Scientist: What stands out on this target is a glutamate on a helix, an acidic spot beside a greasy patch of strands. The protein is an iron-sulfur cluster assembly accessory protein from Methanosarcinaceae, and the sequence shown may be only one domain of it.
Target: MVEITDNAAVELKALLEEQGKEGLALRVFVAGMSCCGVQYGMSLEDDISEEHDLVVEDKGLKIVMNKDDADGLSEAKIDYVDGPSGKGFIIDNQNGGGCNTSSCGGGCC
The starting binder is a nanobody, and both chains are numbered sequentially as shown.
Starting design: EVQLVESGGGLVQAGGSLRLSCAASGSDLHRNLNRWYRQAPGKQRELVASILPSGSTYYVDSVKGRFTISRDNAENTLYLQMNSLKPEDTAVYYCWDLQLGPNMLFYWGQGTQVTVSS

Structure prediction before any mutation:
């Protein structure tokens, strides 16, 4: 099940609610694969298809994904960042085989 | 590095029009969520208009029918056409860009002053 941290949920909910009752939903998707695992993406959309989309509610947010992507998104985690590169939201695999320094020679870096 | 540069603000009589521009570098606005916000003196910053990647638009009730948000993919520029301006529209207007994809980072412009005289 895709997860969202408390901080990310608060910030994203505020952003979505600014548009009122006809507000946005967060879409998450599988963007591709790398040697470090599944690559994820996020979008904000106002269009949800009951036929093709799965809606998951977590921490008061509706998170939308294509039904075909749901299994690939089960380990995804959404977090909020406030750093020198900017503020915003990241999505990454909380269990994925990210590169570590001891295996950088394996081409993952 | 993403940079957003607003222009087109100024002093205008009530009932007049202005077109704000927000030129972007380091971000392709066409595929992003873009917004205009404004902050009047002594007030909190408020949402004015949004445009989604799909092209769908949203406007706060106080500006519906008077303001139009748009963008030009070739110029990589976000616009706000403001018609039938009122003194209560006086504010600093800010361009806002939310990149979509593996990261959703957002960026603010510096702001441009709009003053509507009665």
């Amino acid at each position: 099940m895709v997860e969202i941290t408390d901080n990310a949920a608060v910030e994203l909910k505020a952003l979505l609610e600014e548009q009122g009752k006809e507000g946005l939903a967060l879409r998450v998707f599988v963007a591709g694969m790398s040697c470090c695992g599944v690559q994820y993406g996020m979008s904000l959309e106002d269009d949800i298809s009951e036929e093709h989309d799965l809606v998951v509610e977590d921490k008061g947010l509706k998170i939308v994904m294509n039904k075909d992507d749901a299994d690939g998104l089960s380990e995804a985690k959404i977090d909020y960042v406030d750093g020198p590169s900017g503020k915003g939201f990241i999505i990454d695999n909380q269990n994925g085989g990210g590169c570590n320094t001891s295996s950088c020679g394996g081409g993952c870096c | 590095e993403v940079q957003l540069v607003e222009s087109g603000g100024g002093l205008v009589q009530a009932g007049g029009s202005l077109r704000l521009s927000c030129a972007a570098s380091g971000s392709d606005l066409h595929r992003n969520l873009n917004r205009w916000y404004r902050q009047a003196p002594g007030k909190q910053r408020e949402l004015v208009a949004s445009i989604l990647p799909s092209g769908s638009t949203y406007y706060v009730d106080s500006v519906k029918g008077r303001f139009t948000i748009s963008r030009d993919n070739a110029e990589n520029t976000l616009y706000l056409q403001m018609n039938s301006l009122k003194p209560e529209d006086t504010a600093v207007y800010y361009c806002w860009d939310l990149q979509l994809g593996p990261n959703m980072l957002f960026y603010w412009g510096q702001g441009t002053q709009v003053t509507v005289s009665s």
How does it sit on that glutamate?

Colleague: The glutamate is Glu18, and the binder's Arg35, in CDR1, forms a salt bridge with it in the model. CDR3 runs along the target's strands, with Met104 among their greasy side chains. Every structure and every outcome we discuss is a computer prediction, and no experiment has tested any of them. Each candidate is compared with the parent, the best design so far.

Scientist: Start in CDR2, with phenylalanine in place of Leu52. What happens?

Colleague: This replacement is predicted to be harmful, so the parent stays. Leu52 packs against the target's Leu24 and Asp46, while Phe52 keeps only Leu24. The binder's Leu47 gains contact with Gln19, but that doesn't rescue the candidate. Perhaps the larger, rigid ring suits this spot less well than leucine does.

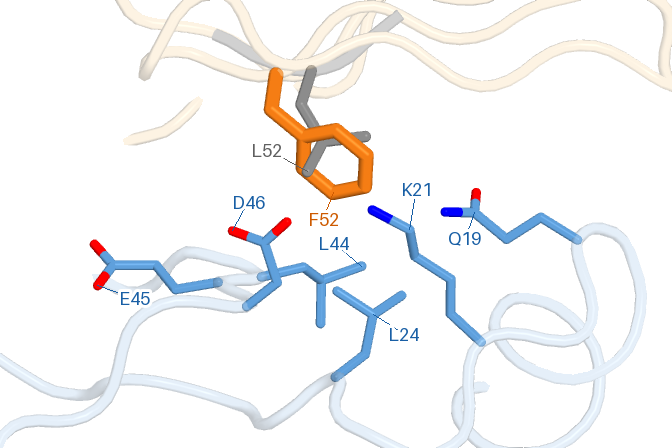
Phenylalanine in place of Leu52, with the old side chain in gray, the new one in orange and target residues including Gln19, Leu24 and Asp46 in blue. Throughout, dashed lines are the polar contacts of just the one model drawn; the text counts only contacts that most of the models share.

Scientist: Next, glycine in place of Met104, in the middle of CDR3?

Colleague: It is computed to be unfavorable, and the parent is unchanged. Met104 lies against Leu26, Met42, Leu44 and Phe89 of the target. Glycine has no side chain to do that, though its backbone still bonds with Phe89 and now Gly88. The whole pose shifts, and Ser50 loses its hydrogen bond to Gln19. The likely cause is the lost greasy contact.

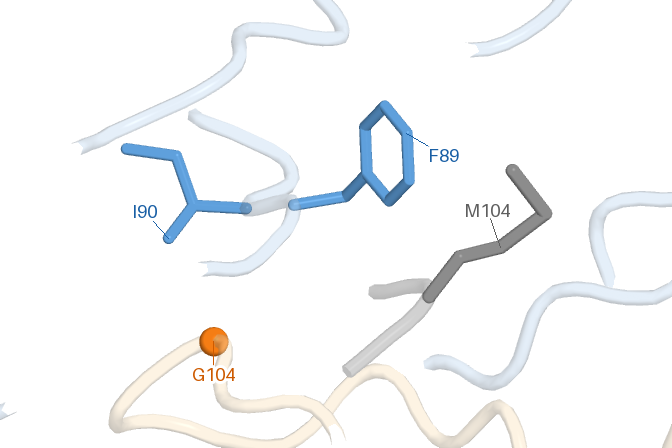
Glycine in place of Met104, with the old binder laid onto the new pose and target residues Phe89 and Ile90 drawn.

Scientist: And histidine in place of Arg35, the residue facing Glu18?

Colleague: That one is expected to reduce affinity severely; the parent holds. Arg35 makes the salt bridge with Glu18, hydrogen bonds to Gln19 and to the backbone of Leu15, and packs on Leu15. With His35 the model no longer settles on a reliable placement, so there are no new contacts to read. Histidine is shorter and mostly uncharged at neutral pH, which probably makes it a poor partner for the glutamate.

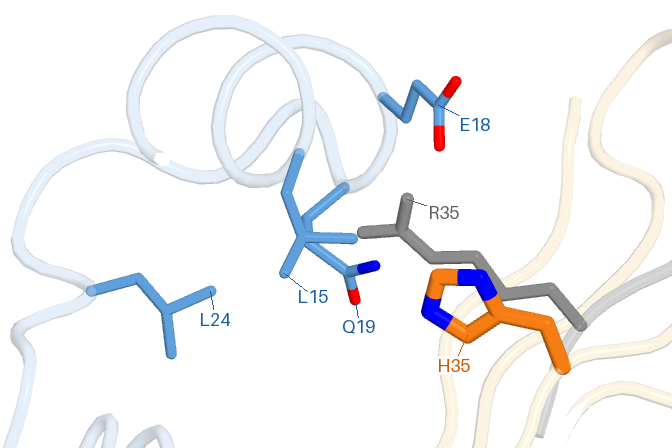
Histidine in place of Arg35, with target residues Leu15, Glu18, Gln19 and Leu24 drawn.

Scientist: Now a double candidate in CDR3: arginine in place of Leu98 and tyrosine in place of Gly101?

Colleague: Together they are predicted to diminish binding drastically, and the parent remains. Leu98 packs on the target's Leu44, and Gly101 shares a backbone hydrogen bond with Met42. The model finds no trustworthy pose for the pair. A charged arginine beside a greasy leucine is a plausible problem, but this candidate can't say which replacement is at fault.

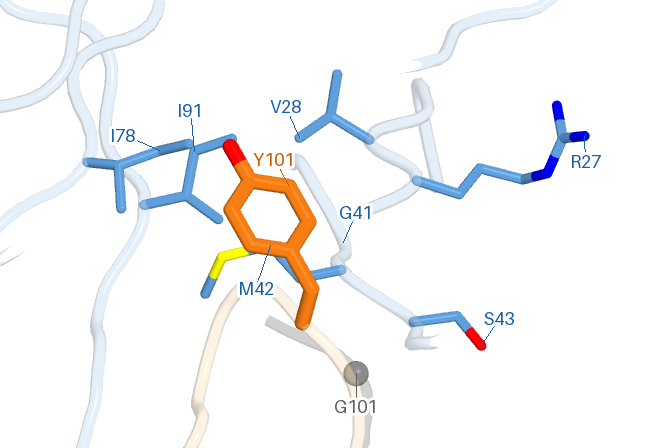
Tyrosine in place of Gly101, laid onto the earlier design's pose, with target residues including Gly41, Met42 and Ser43 drawn.

Scientist: Try glutamine in place of Leu100, also in CDR3.

Colleague: Here the modelled interaction gets stronger, and this candidate becomes the parent. Leu100 only grazes Met42, Ser43 and Leu44. Gln100 packs on Ser43, and its side chain hydrogen bonds to the backbone of Leu44. A polar side chain probably makes better use of this strand than a leucine with little to bury against.

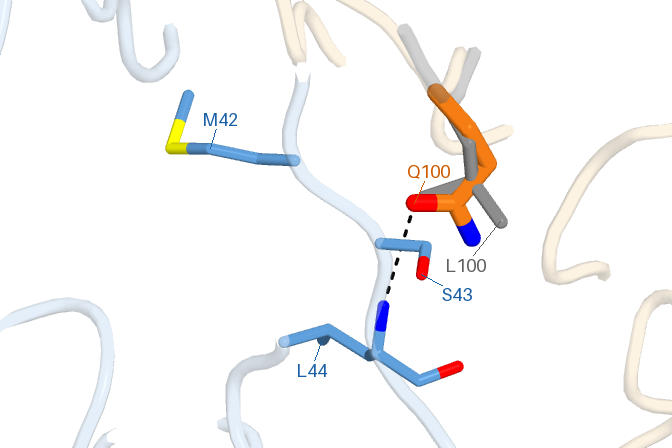
Glutamine in place of Leu100, with target residues Met42, Ser43 and Leu44 drawn.

Scientist: With Gln100 in the parent, what about phenylalanine in place of Leu98?

Colleague: The modelled interaction gets weaker, so the parent is kept. Phe98 actually touches more of the target: Leu15 and Phe89 as well as Leu44. Meanwhile Met104 loses its packing on Ser43 and Leu44, and Leu105 loses Lys87. The bigger ring may be crowding its neighbors out of place.

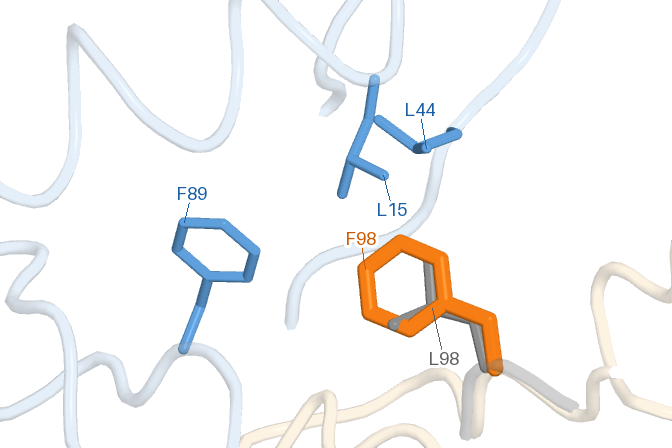
Phenylalanine in place of Leu98, with target residues Leu15, Leu44 and Phe89 drawn.

Scientist: Another pair: phenylalanine in place of Gly101, with glutamate in place of Phe106 near the end of CDR3?

Colleague: The pair is computed to be unfavorable, and the parent stands. Phe101 reaches Ala31 and Gln39, and Gln100 takes over the backbone hydrogen bond with Met42. Phe106 normally packs on Lys87 and Gly88. Glu106 gives up that packing, gains a hydrogen bond to Tyr80 and keeps the backbone bond with Lys87. The lost ring may well matter, but the two effects can't be separated here.

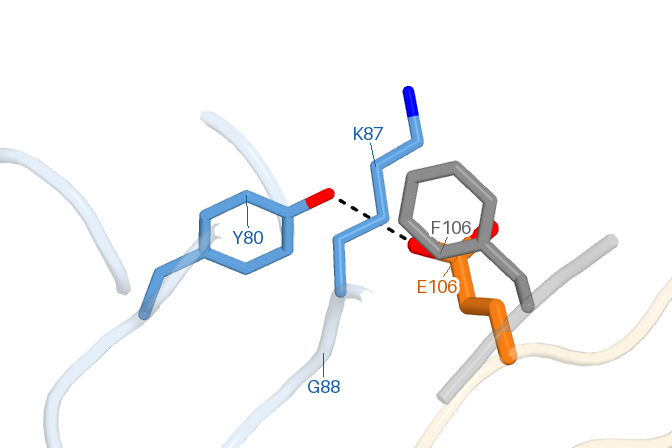
Glutamate in place of Phe106, with target residues Tyr80, Lys87 and Gly88 drawn.

Scientist: Then tyrosine in place of Asn103, together with leucine in place of Phe106?

Colleague: This candidate is predicted to be harmful too, leaving the parent as it was. Asn103 hardly meets the target, whereas Tyr103 packs on Ile90. Leu106 keeps Lys87 but loses Gly88. Nearby, Leu105 lets go of both those residues, and Tyr107 loses its hydrogen bond to the backbone of Ser85. Leucine offers less flat surface than phenylalanine, a possible reason, though again two changes came together.

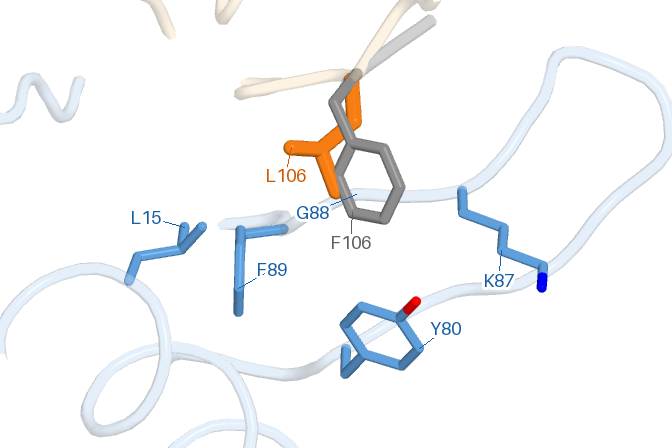
Leucine in place of Phe106, with target residues including Tyr80, Lys87 and Gly88 drawn.

Scientist: Phenylalanine in place of Leu105, on its own?

Colleague: It is predicted to be harmless, no better and no worse, so the parent doesn't change. Leu105 packs on Lys87 and Gly88. Phe105 covers those and adds Val81, Ser85, Gly86 and Ile90. The contacts don't explain why so much extra packing brings no predicted gain.

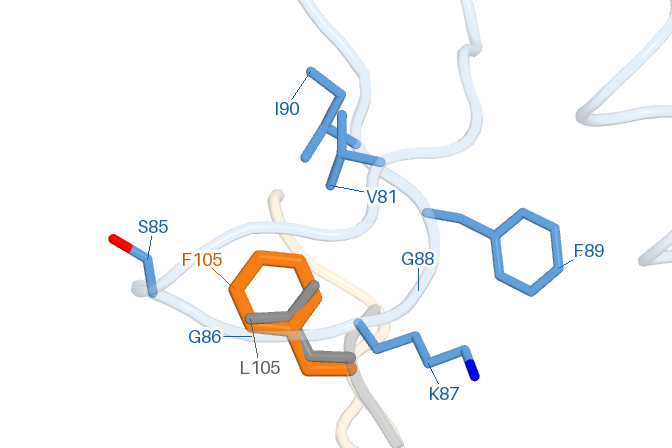
Phenylalanine in place of Leu105, with target residues including Val81, Ser85, Lys87 and Ile90 drawn.

Scientist: Leucine in place of Asn103, without a partner this time?

Colleague: Predicted affinity stays about level, and the parent is retained. Leu103 packs on Ile90, which Asn103 barely reaches. One more greasy contact at this edge seems to count for little.

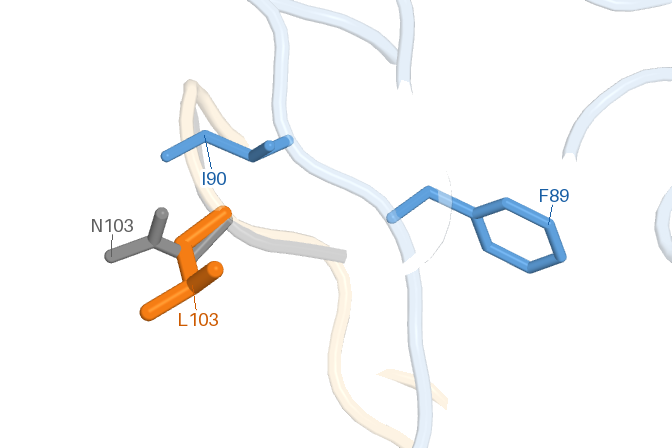
Leucine in place of Asn103, with target residues Phe89 and Ile90 drawn.

Scientist: Methionine in place of Pro102, at the tip of CDR3?

Colleague: The model sees no real difference, and the parent carries on. Pro102 shares a backbone hydrogen bond with Ile91. Met102 loses it and only brushes several residues, among them Gln39, Met42 and Ile90. Those light touches may offset the lost bond.

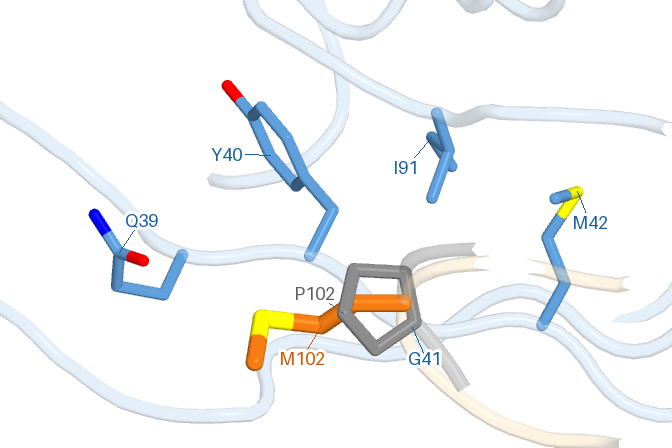
Methionine in place of Pro102, with target residues Gln39, Tyr40, Gly41, Met42 and Ile91 drawn.

Scientist: Back to CDR1, with phenylalanine in place of Leu33 and glutamine in place of Arg35?

Colleague: This pair is expected to reduce affinity sharply, so the parent stays put. In the parent, Leu33 packs on Leu44 and Arg35 holds Glu18, Gln19 and the backbone of Leu15. With both replaced, no dependable pose comes out. Glutamine carries no charge to pair with Glu18, which is a likely cause, but the share due to Phe33 is unknown.

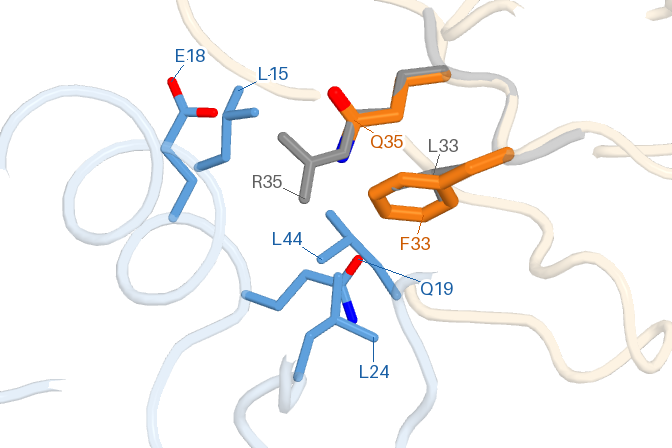
Glutamine in place of Arg35 and phenylalanine in place of Leu33, laid onto the earlier design's pose, with target residues including Glu18, Gln19 and Leu44 drawn.

Scientist: Pro102 again, now with tyrosine in its place?

Colleague: Also predicted to be harmless, with the parent unchanged. Tyr102 gives up the backbone bond with Ile91 and makes only glancing contacts. Asn103 gains packing on Ile90 while Leu105 loses Lys87, a trade that may roughly cancel out.

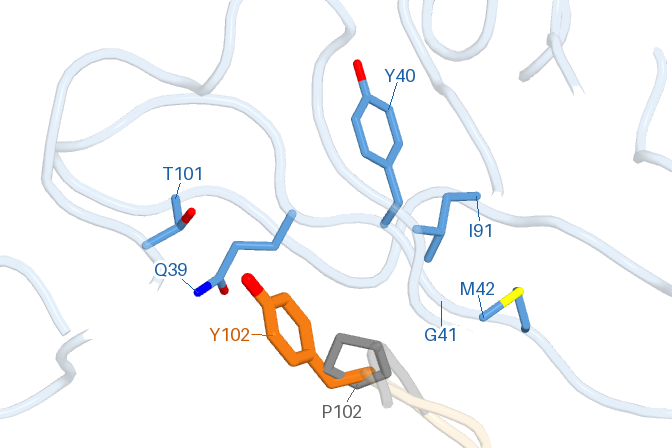
Tyrosine in place of Pro102, with target residues including Gln39, Tyr40, Met42 and Ile91 drawn.

Scientist: Phenylalanine in place of Tyr107, at the end of CDR3?

Colleague: It makes no clear difference to predicted binding, and the parent stays. Tyr107 hydrogen bonds to the backbone of Ser85. Phe107 has no hydroxyl, so the bond goes and only a light touch on Ser85 remains. That bond is apparently worth little.

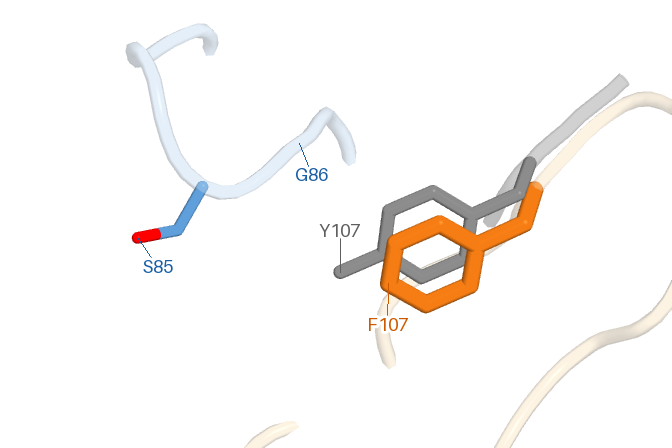
Phenylalanine in place of Tyr107, with target residues Ser85 and Gly86 drawn.

Scientist: And the reverse swap next door, tyrosine in place of Phe106?

Colleague: Computed to be neutral; the parent is still the one to beat. Tyr106 keeps the packing on Lys87 and Gly88 and the backbone bond with Lys87, and its hydroxyl adds a hydrogen bond to Tyr80. Keeping the aromatic ring may be what preserves the level.

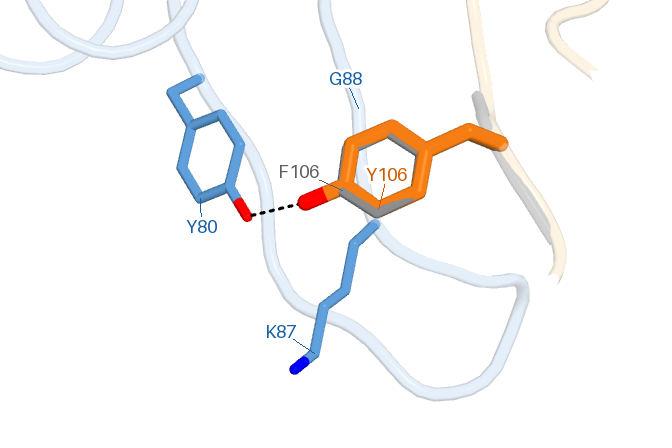
Tyrosine in place of Phe106, with target residues Tyr80, Lys87 and Gly88 drawn.

Scientist: Serine in place of Phe106, paired with aspartate in place of Tyr107?

Colleague: The two together are predicted to diminish binding, so neither is carried forward. Ser106 keeps the backbone bond with Lys87 and adds one from its side chain to that same backbone, but the ring's packing is gone. Asp107 finds no lasting partner. Since Phe107 also lacks the Ser85 bond and does no harm, losing that bond is unlikely to be the whole story. Which replacement costs more remains open.

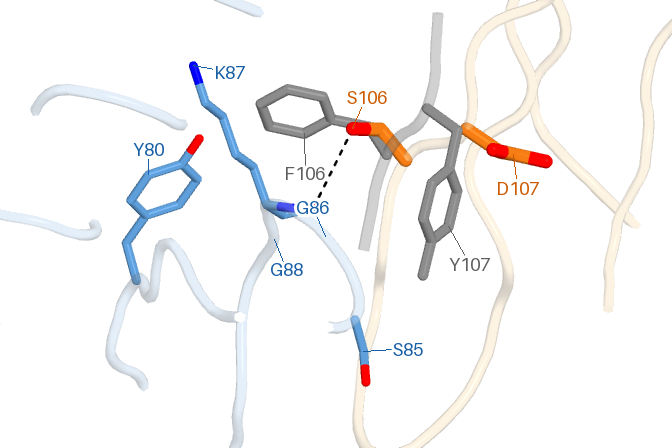
Serine in place of Phe106 and aspartate in place of Tyr107, with target residues including Tyr80, Ser85 and Lys87 drawn.

Scientist: What about tyrosine in place of Gly101, alone and on the current parent?

Colleague: It is predicted to boost binding, and it becomes the new parent. Tyr101 packs on Ala31, Gln39 and Tyr40, where glycine has no side chain to offer. The backbone bond with Met42 passes to Gln100, which also packs on Phe29. Met104 loses Leu44 and Tyr107 loses its Ser85 bond, but the broad aromatic contact probably outweighs both. It also casts suspicion on Arg98 in the earlier failed pair, although that pair was built on a different parent.

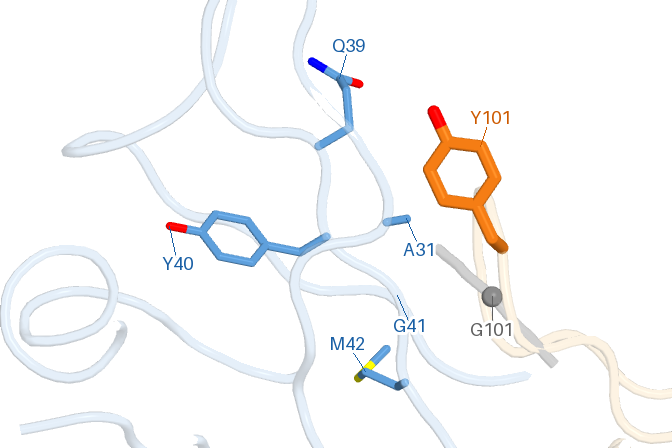
Tyrosine in place of Gly101, with target residues including Ala31, Gln39 and Tyr40 drawn.

Scientist: Now alanine in place of Ser50, in CDR2, along with phenylalanine in place of Leu105?

Colleague: This pair is expected to enhance affinity, and it takes over as the parent. Ala50 loses the hydrogen bond to Gln19, while Arg35 now packs on that residue. Phe105 again spreads over Val81, Ser85, Gly86, Lys87, Gly88 and Ile90. Phe105 alone was neutral on an earlier parent, so either Ala50 helps or the ring does better beside Tyr101. The predictions don't settle which.

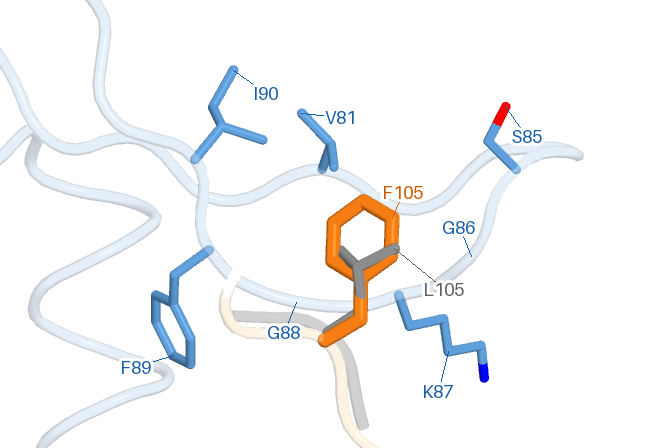
Phenylalanine in place of Leu105, with target residues including Val81, Ser85, Lys87 and Ile90 drawn.

Scientist: And tyrosine in place of Ser54, also in CDR2?

Colleague: No meaningful change is predicted, so the parent is kept. Ser54 hydrogen bonds to Asp46; Tyr54 loses that and only skims Glu45. Ser56 also bonds to Asp46 in the parent, which may soften the loss.

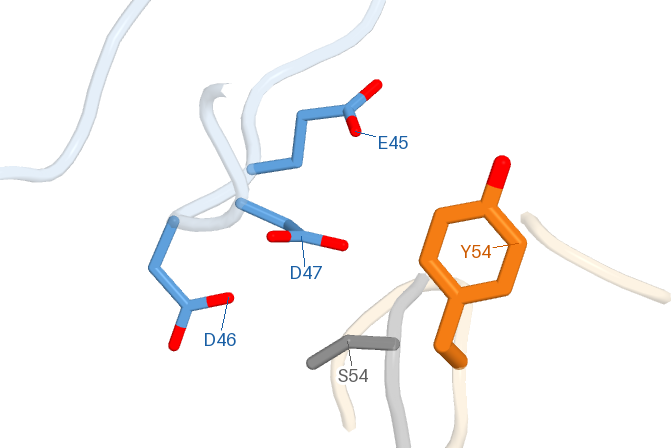
Tyrosine in place of Ser54, with target residues Glu45, Asp46 and Asp47 drawn.

Scientist: So which design comes out on top?

Colleague: The parent carrying Ala50, Gln100, Tyr101 and Phe105. It is predicted to be far better than the starting design, with a confidently modelled interface, though whether it really binds is unknown.
Final design: EVQLVESGGGLVQAGGSLRLSCAASGSDLHRNLNRWYRQAPGKQRELVAAILPSGSTYYVDSVKGRFTISRDNAENTLYLQMNSLKPEDTAVYYCWDLQQYPNMFFYWGQGTQVTVSS

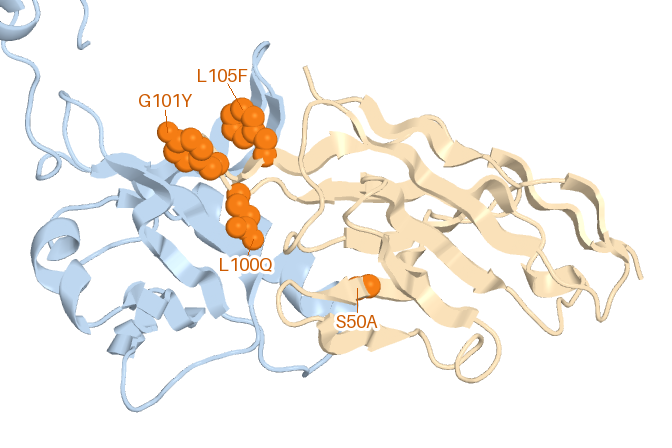
The whole final complex, with the target in pale blue, the binder in pale orange and the side chains that differ from the start as orange spheres.

Scientist: What does this target want from a binder, then?

Colleague: The predictions favor a positive charge facing Glu18. Arg35 fills that role, and both candidates without it collapse, though one also changed Leu33. Against the greasy strands they favor Met104, with a side chain long enough to reach Leu26, Met42 and Phe89, and leucine at 98 and 52, where phenylalanine does worse.

Scientist: And along the rest of CDR3?

Colleague: A polar glutamine at 100, to bond with the strand's backbone, and a tyrosine at 101, over Ala31, Gln39 and Tyr40. An aromatic ring looks best at 106: tyrosine matches phenylalanine, while glutamate, leucine and serine all appear in weaker candidates, each with a second change. Phe105 is at least harmless and belongs to a winning pair with Ala50.

Scientist: What should a designer avoid?

Colleague: Removing the charge at 35, stripping the side chain at 104, or adding bulk at 98 or 52. Arginine at 98 is also suspect, though it was tried only in a pair. Positions 102, 103, 107 and 54 tolerate the single replacements tried there, so they offer freedom but little predicted gain. And more contact isn't automatically better: Phe98 touches more of the target than leucine and still comes out worse.